Changes to a minibinder against an Acetobacter VRR-NUC domain-containing protein

The target is a VRR-NUC domain-containing protein from Acetobacter.

Target sequence: MSQHEEDRLHTFIWKAMQFMLPDDAVAWSNENRQCGPREGFRRKQRGCVPGVPDMVVNWKGRPLYIEIKTPKGTVSKVQRDMHKRLKAAGAAVAICRSLEDVVYFLETHDVPLKGAVMA

Starting binder sequence: MVLIVNPERIKTKENKLRTLDKIYDVASATLDMYDDGMITKEEARKTIQSLNDVVAKWKGEKPKPVDLDKSSKEIRKEFRKDVEEAKEVLLQ

This is the structural model for those sequences.
Amino acid sequence: MSQHEEDRLHTFIWKAMQFMLPDDAVAWSNENRQCGPREGFRRKQRGCVPGVPDMVVNWKGRPLYIEIKTPKGTVSKVQRDMHKRLKAAGAAVAICRSLEDVVYFLETHDVPLKGAVMA
Amino acid sequence: MVLIVNPERIKTKENKLRTLDKIYDVASATLDMYDDGMITKEEARKTIQSLNDVVAKWKGEKPKPVDLDKSSKEIRKEFRKDVEEAKEVLLQ
Repeated sequence: MSQHEEDRLHTFIWKAMQFMLPDDAVAWSNENRQCGPREGFRRKQRGCVPGVPDMVVNWKGRPLYIEIKTPKGTVSKVQRDMHKRLKAAGAAVAICRSLEDVVYFLETHDVPLKGAVMA
Repeated sequence: MVLIVNPERIKTKENKLRTLDKIYDVASATLDMYDDGMITKEEARKTIQSLNDVVAKWKGEKPKPVDLDKSSKEIRKEFRKDVEEAKEVLLQ
């Protein structure tokens, strides 16, 4: 159930971002759905890395990574280690538990958004 | 979690048409979260009302109150129809 709720939150945020992001932002989601060991092995062979955040927004040459969590969701050690590496490489990273969190993150990094979010 | 859209920030016909394509998707995702108990009825109503009001404005019509006592299937069907009508108005 918590994976289902996280998927719903991710979907809602992604769809809201599609009309809020400026036209010259480029964004996508990374597939993090659980899979069996055969597919997990094949993903590793292709270079899929554990702990990569759920989404990235590319704006004016800087990647802004977004990890989606439900209000009660925990950030794993693998995710924390990856976030640290991404920040050291010059990216911005945030854990977001709502659309409001995403808007705050993007605005504090100067991304000009086209809409508003109310609490 | 409530999304409020300001239609006055969406000026060109092309941008309005692109926004209409996305409005249905957001309304549908909102209903999914509501149906799963992740947001309250009032949160869902306010968000869907905000989206509905934009569609009604671009159709040149007075917005109707959103009724969440209808099934999600009925709400989606009516919303899709309203979006398609708004597109036809903008393309005239």

All structures and effects on binding described here are computed predictions, not measurements.

The first step puts tyrosine in place of Val2 and lysine in place of Asp25 in the binder. The pair is predicted to be damaging and is dropped. Tyr2, on the binder's strand, keeps the backbone hydrogen bond to target Met118 and adds packing there, but binder Met1 trades target Phe12 and Ser98 for Val117. On the first helix, Lys25 lies against target Lys15 as the aspartate did, bringing like charges together. Either effect could be responsible.

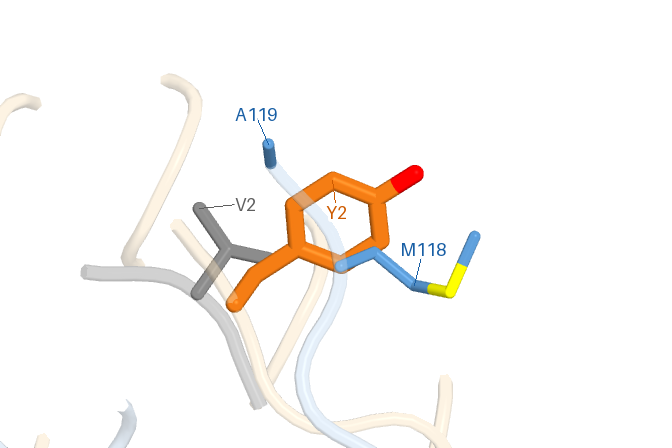
Tyrosine in place of binder Val2, near target Met118 and Ala119, with the old side chain gray, the new one orange and target residues blue. Here and below, any dashes link polar atoms that lie close in one sampled model; some don't hold up in repeat predictions, and the text doesn't count them.

Valine in place of binder Met38 is predicted to be damaging, so the methionine stays. Both side chains reach from a loop to target Glu5 and Arg8. The shorter, branched valine may cover them less well, but the contacts themselves do not explain the loss.

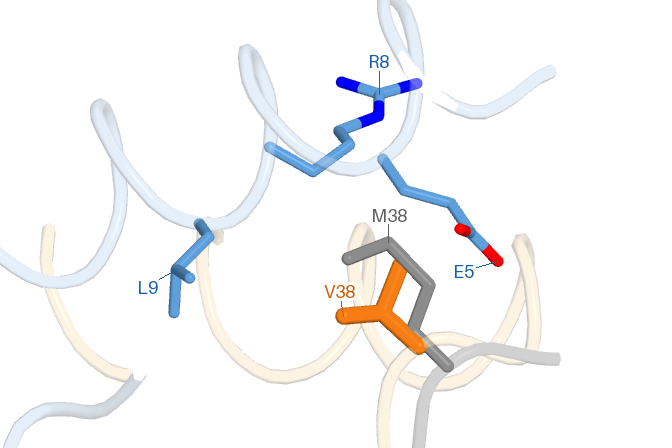
Valine in place of binder Met38, with target Glu5, Arg8 and Leu9.

Leucine in place of Asp36, on the binder's first helix, is predicted to be tolerated, with no gain, and is not kept. The aspartate forms a hydrogen bond with target His4 and a salt bridge with target Arg8. Leucine rests against both instead, while binder Met33 gains contact with target Leu9. The added packing seems to make up for the lost polar bonds.

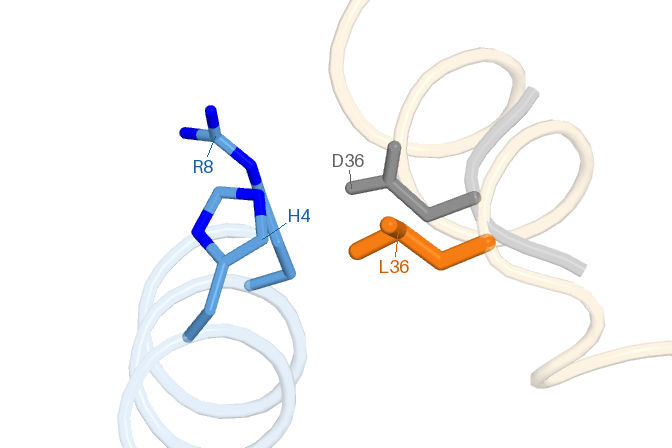
Leucine in place of binder Asp36, beside target His4 and Arg8.

The next step gives the binder isoleucine in place of Met1 and glutamate in place of Leu3. Together they are predicted to be damaging, and both are discarded. Position 1 gives up its packing against target Phe12, Ser98 and Leu99. The strand also changes register: backbone hydrogen bonds from binder Val2 and Ile4 to target Met118 and Ala116 give way to bonds from Ile1 and Glu3 to target Ala119 and Val117. A charge may be unwelcome in the nonpolar surroundings of position 3, though neither change is isolated.

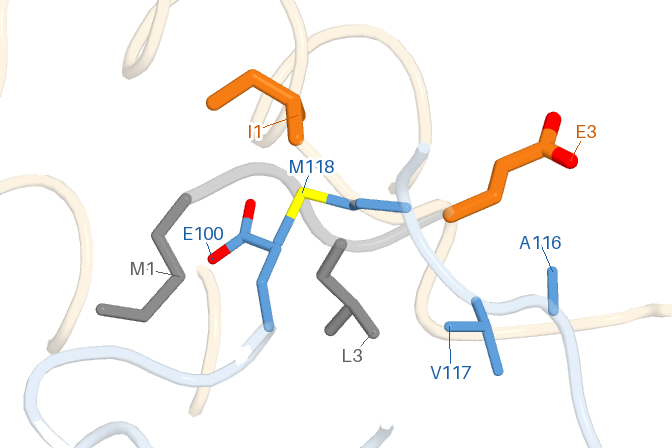
Isoleucine in place of binder Met1 and glutamate in place of Leu3, with the old binder laid onto the new pose near target Glu100 and Ala116 to Met118.

Valine in place of binder Met38 returns, now with glutamate in place of Gln92. This combination is predicted to be damaging and is set aside. The complex cannot be modelled reliably, so there are no new contacts to interpret. Gln92, at the binder's C-terminus, has no steady partner on the target, and the valine is already unfavorable alone.

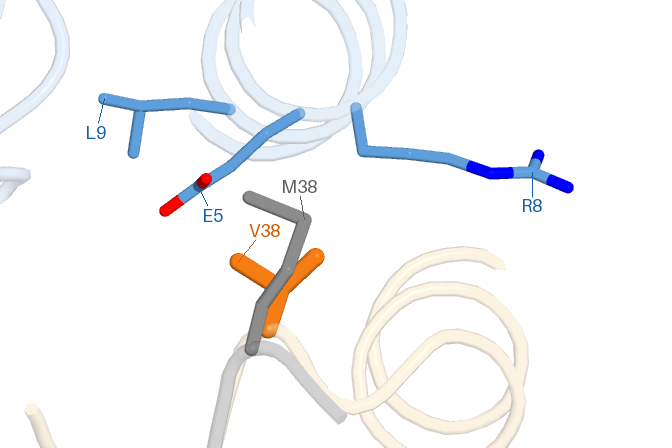
Valine in place of binder Met38, shown by target Glu5, Arg8 and Leu9.

With serine in place of Ala29, the binder's predicted standing is about the same: the change is tolerated but not adopted. Alanine sits on the first helix against target Phe12. Serine preserves that contact and adds a hydrogen bond to the same residue's backbone, while binder Leu3 meets target Met20. The new bond may only repay the cost of taking a hydroxyl out of water.

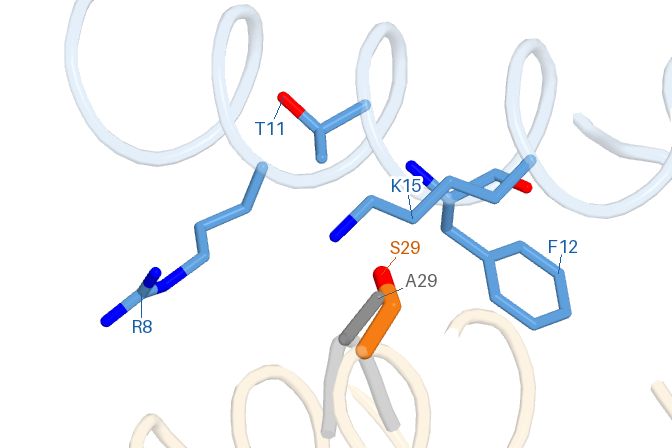
Serine in place of binder Ala29, among target Arg8, Thr11, Phe12 and Lys15.

Lysine in place of Val2 and isoleucine in place of Val26 are predicted to be tolerated without benefit, and the binder keeps both valines. Lys2 retains the hydrogen bond to target Met118, which uses only the backbone. Val26 touches target Lys15, whereas the larger isoleucine also reaches Phe12, Ala16 and Phe19. Binder Met1 exchanges target Ser98 for Val117. Broader contact does not bring a better prediction here.

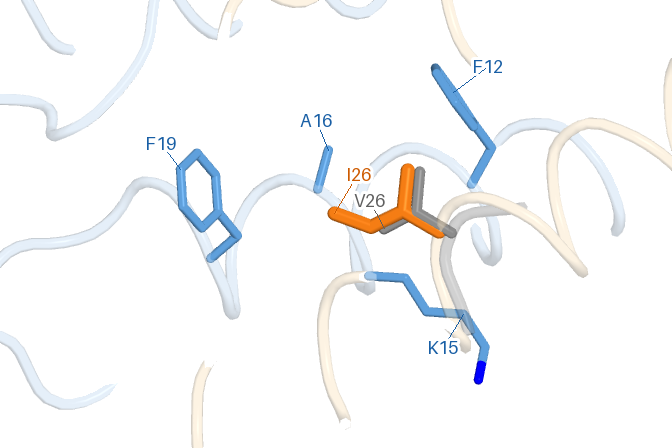
Isoleucine in place of binder Val26, facing target Phe12, Lys15, Ala16 and Phe19.

Methionine in place of Arg9 and alanine in place of Val54 are predicted to be advantageous, and this binder becomes the best design so far. Arg9, in the loop after the strand, only grazes target Lys114, while methionine packs against it. Removing a positive charge beside a lysine plausibly helps. Position 54, on the second helix, has no steady target contact before or after, but could contribute indirectly. Elsewhere, binder Met33 gains target Leu9 and binder Lys22 loses its packing against target Phe19.

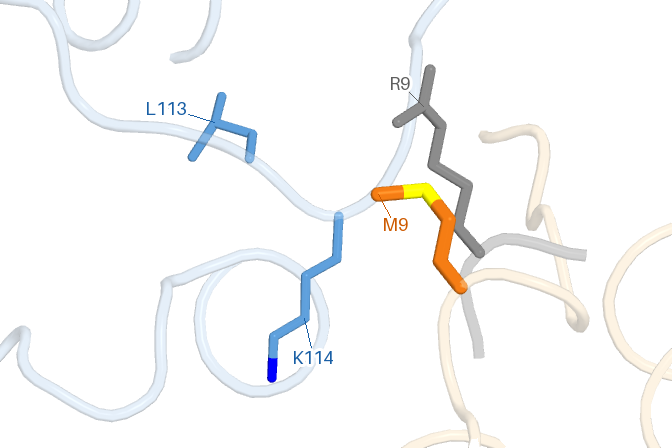
Methionine in place of binder Arg9, next to target Leu113 and Lys114.

On that design, valine in place of Asp25 is predicted to be severely damaging and is rejected. The binder's aspartate lies against target Lys15, but with valine no dependable arrangement of the two proteins emerges. Valine is nonpolar and branches close to the backbone, so it may suit neither the neighboring charge nor this part of the helix.

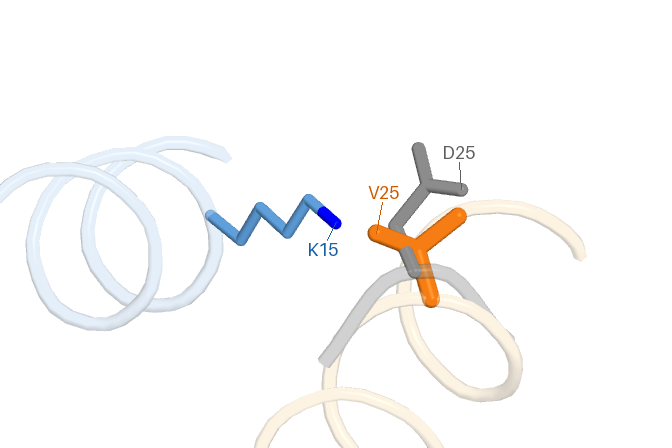
Valine in place of binder Asp25, with target Lys15.

Valine in place of binder Leu3 is predicted to be advantageous and is carried forward. Leucine touches target Met20, while valine meets Phe12. The backbone hydrogen bonds from binder Val2 and Ile4 disappear, as does the contact between binder Met9 and target Lys114. In return, binder Met1 reaches target Leu9, and binder Ile23 and Val26 settle against target Phe19. The smaller side chain may let the binder sit differently on this hydrophobic face, gaining enough packing to outweigh the lost strand pairing.

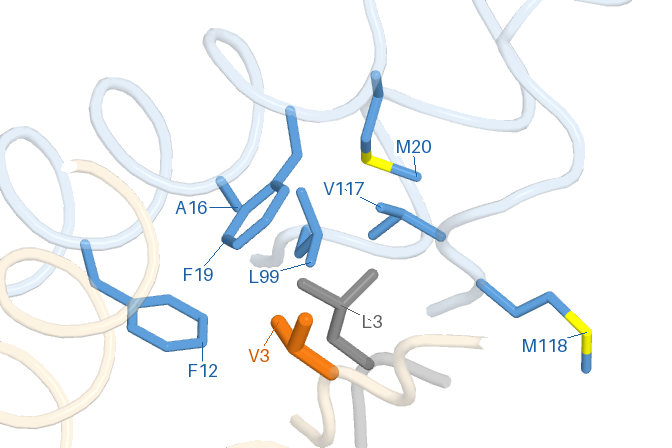
Valine in place of binder Leu3, amid target residues including Phe12, Phe19, Met20 and Leu99.

The following step puts leucine in place of Val3 and arginine in place of Ile4 on the binder's strand. It is predicted to be damaging, so Val3 and Ile4 remain. Leu3 contacts target Ala16, Leu99 and Val117 rather than Phe12. Arg4 forms a backbone hydrogen bond with target Met118, which isoleucine only brushes, and binder Leu51 loses target Phe19. Since leucine undoes the previous gain, the arginine cannot be blamed on its own.

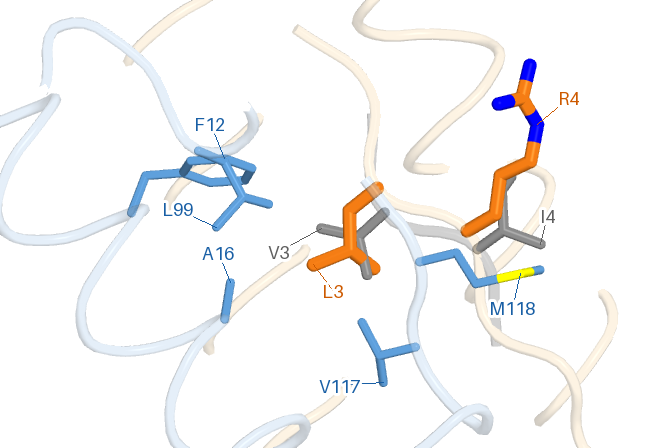
Leucine in place of binder Val3 and arginine in place of Ile4, with target Phe12, Ala16, Leu99, Val117 and Met118.

Leucine in place of Val5 with glutamine in place of Asp25 is predicted to be tolerated, leaving the best design so far unchanged. Binder position 5 moves from target Phe19 to Ala116, while binder Val3 picks up Phe19. Gln25 stays against target Lys15 and adds a hydrogen bond to it, which suggests that a neutral polar side chain can stand in for the acid.

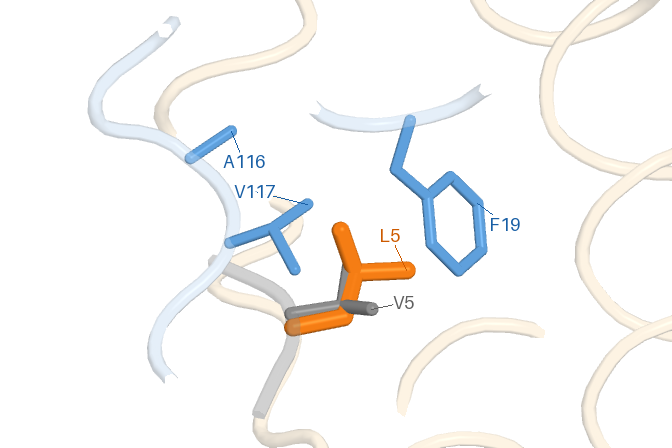
Leucine in place of binder Val5, near target Phe19, Ala116 and Val117.

Glycine in place of binder Val26 is predicted to be highly damaging, and the valine is retained. In the best design so far, Val26 lies against target Lys15 and Phe19. The glycine variant cannot be placed on the target with any confidence. Glycine removes the side chain and tends to loosen helices, and either could account for the result.

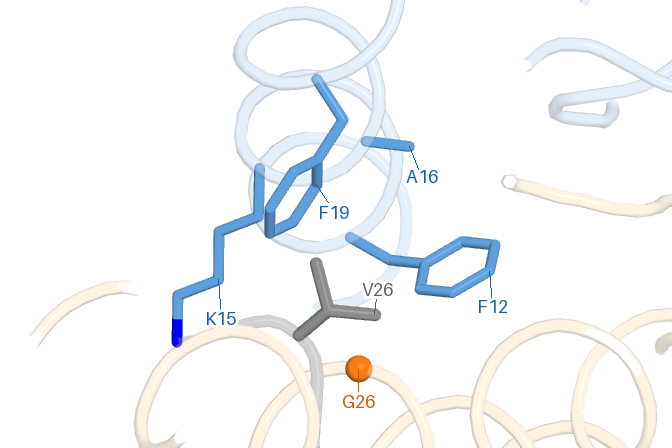
Glycine in place of binder Val26, opposite target Phe12, Lys15, Ala16 and Phe19.

The binder next receives glutamine in place of Met1 and aspartate in place of Met9. These changes are predicted to be strongly damaging and are dropped. Gln1 still touches target Phe12 and Ser98 and hydrogen bonds to the backbone of Leu99, but lacks methionine's packing against Leu9 and Leu99. Asp9 scarcely reaches target Gly115, on which Met9 rests, and binder Leu51 loses target Phe19. Both positions trade nonpolar bulk for polarity, a likely cost that cannot be divided between them.

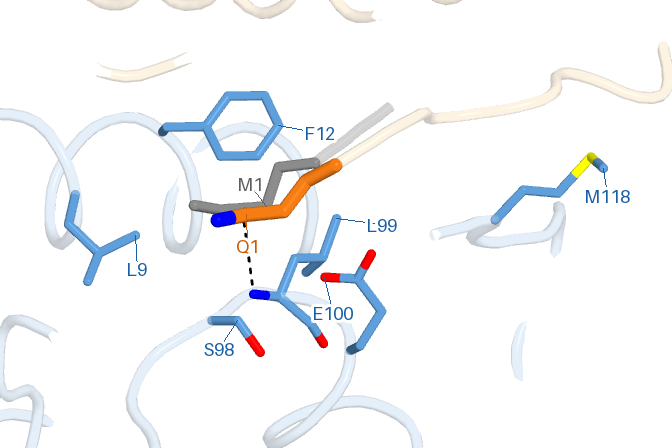
Glutamine in place of binder Met1, among target residues including Leu9, Phe12, Ser98 and Leu99.

Serine in place of Met1 and proline in place of Val2 are predicted to be severely damaging, and neither enters the binder. The small serine leaves methionine's site at target Leu9, Phe12, Ser98 and Leu99. Pro2 lies against target Leu99 and Glu100, which valine only skims. Binder Ile4 takes up target Phe12, Phe19 and Leu99, while binder Val3 and Leu51 lose Phe12 and Phe19, respectively. The rearranged strand apparently makes a poor substitute for the earlier packing.

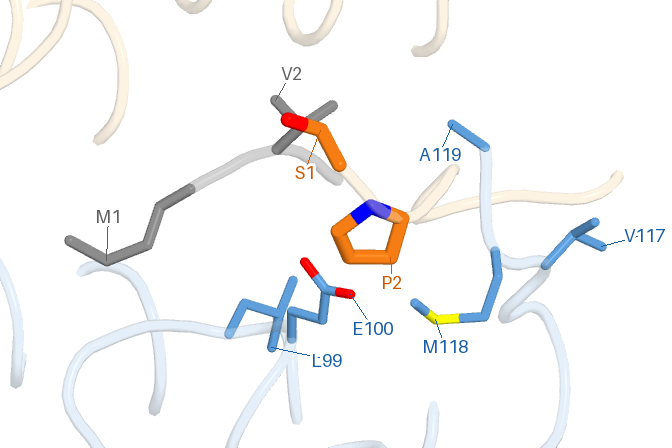
Serine in place of binder Met1 and proline in place of Val2, with the old binder laid onto the new pose by target Leu99, Glu100 and Val117 to Ala119.

Leucine in place of Val3 and serine in place of Thr19 are predicted to be advantageous, and the binder keeps both. Leu3 contacts target Met20 and Leu99 instead of Phe12. The backbone bonds from binder Val2 and Ile4 return, as does Met9's contact with target Lys114. Binder Met1 releases target Leu9, and binder Val26 and Leu51 release target Phe19. Ser19, on the first helix, touches target Phe19 as threonine did. Only this serine separates the design from the earlier, less favored one with Leu3, Met9 and Ala54, so it appears to help, although its contacts do not show why.

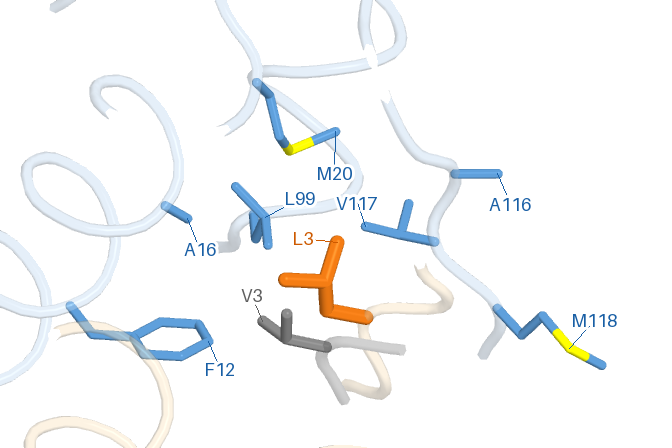
Leucine in place of binder Val3, with target residues including Phe12, Met20, Leu99 and Val117.

Asparagine in place of binder Asp25 is predicted to be tolerated, with no real difference, so aspartate stays. The amide is similar in size to the acid and lies against target Lys15 just as the acid does. This single change indicates that the negative charge is dispensable here.

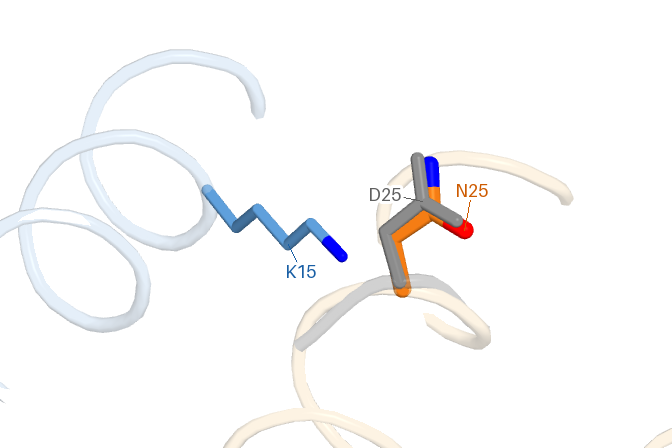
Asparagine in place of binder Asp25, beside target Lys15.

Another step combines asparagine in place of Asp25 with methionine in place of Ala27. The pair is predicted to be tolerated but neutral, and is not kept. Binder Asn25 again meets target Lys15. Position 27, on the same helix, makes no lasting target contact with either side chain, so the extra bulk probably points away from the interface.

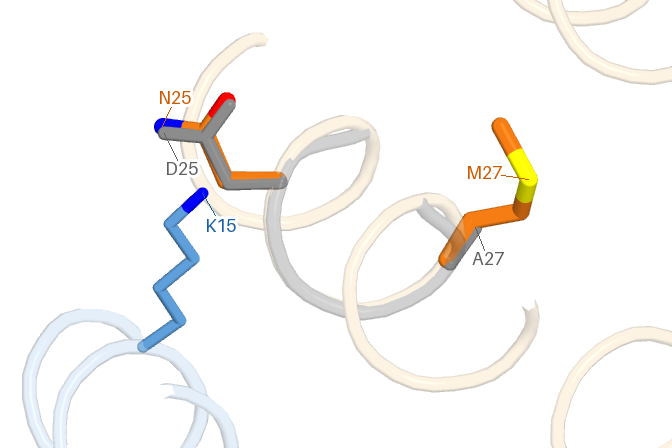
Asparagine in place of binder Asp25 and methionine in place of Ala27, with target Lys15.

Asparagine in place of Asp25 with aspartate in place of Ser28 is predicted to be tolerated, and the best design so far stands. Binder Asn25 remains against target Lys15, and Asp28 forms a salt bridge to that lysine where serine had no steady contact. However, binder Lys22 loses its hydrogen bond to the backbone of target Gln18, and binder Val26 loses Lys15. The gain and the losses may cancel.

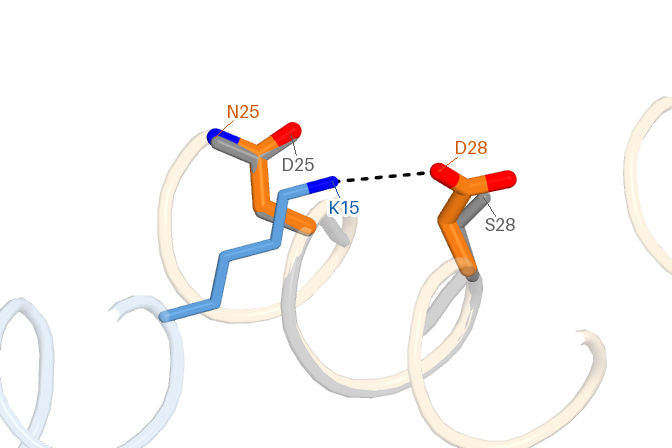
Asparagine in place of binder Asp25 and aspartate in place of Ser28, with target Lys15.

The best design overall has methionine in place of Arg9, serine in place of Thr19 and alanine in place of Val54, with position 3 back at its original leucine. It is predicted to be far better than the starting binder, and its interface is modelled with confidence.

Final binder sequence: MVLIVNPEMIKTKENKLRSLDKIYDVASATLDMYDDGMITKEEARKTIQSLNDAVAKWKGEKPKPVDLDKSSKEIRKEFRKDVEEAKEVLLQ

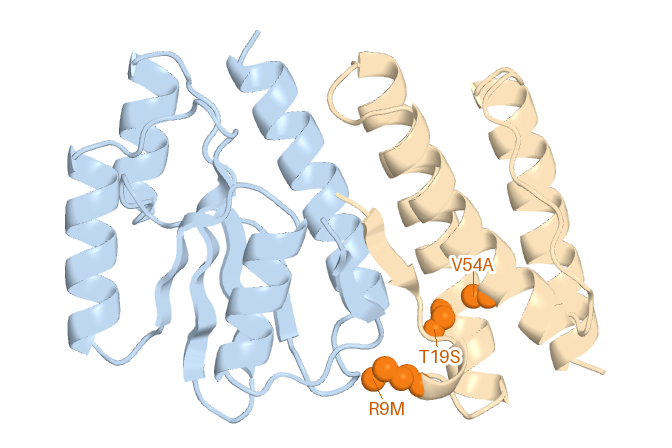
The whole final complex, with the target pale blue, the binder pale orange and the side chains that differ from the start as orange spheres.

Against this target, the predictions favor a hydrophobic N-terminal strand alongside a helix that covers target Phe12, Lys15 and Phe19. Binder Met1 supplies a long nonpolar side chain near target Phe12 and Leu99, and position 3 suits leucine or valine. Binder positions 2 and 4 pair through their backbones with target Met118 and Ala116, although one favored design does without this pairing. Methionine at binder position 9, near target Lys114, is favored in combination with Ala54.

Along the binder's helix, the predictions favor serine at 19, a polar residue such as aspartate, asparagine or glutamine at 25, valine or isoleucine at 26, and a small alanine or serine at 29. In the final model, binder Val5, Ile10, Lys22 and Ile23 also surround target Phe19, and binder Arg18 pairs with target Asp23. Binder Asp32, Met33, Asp36 and Met38 gather around target Arg8, with leucine an acceptable alternative at 36.

The changes to avoid in the binder, on these predictions, are valine at 25 or 38 and glycine at 26. Replacing Met1 or putting a charge at 3 or 4 also looks unfavorable, though each is seen only alongside a second change. An added hydrogen bond or salt bridge is not enough by itself to improve predicted binding.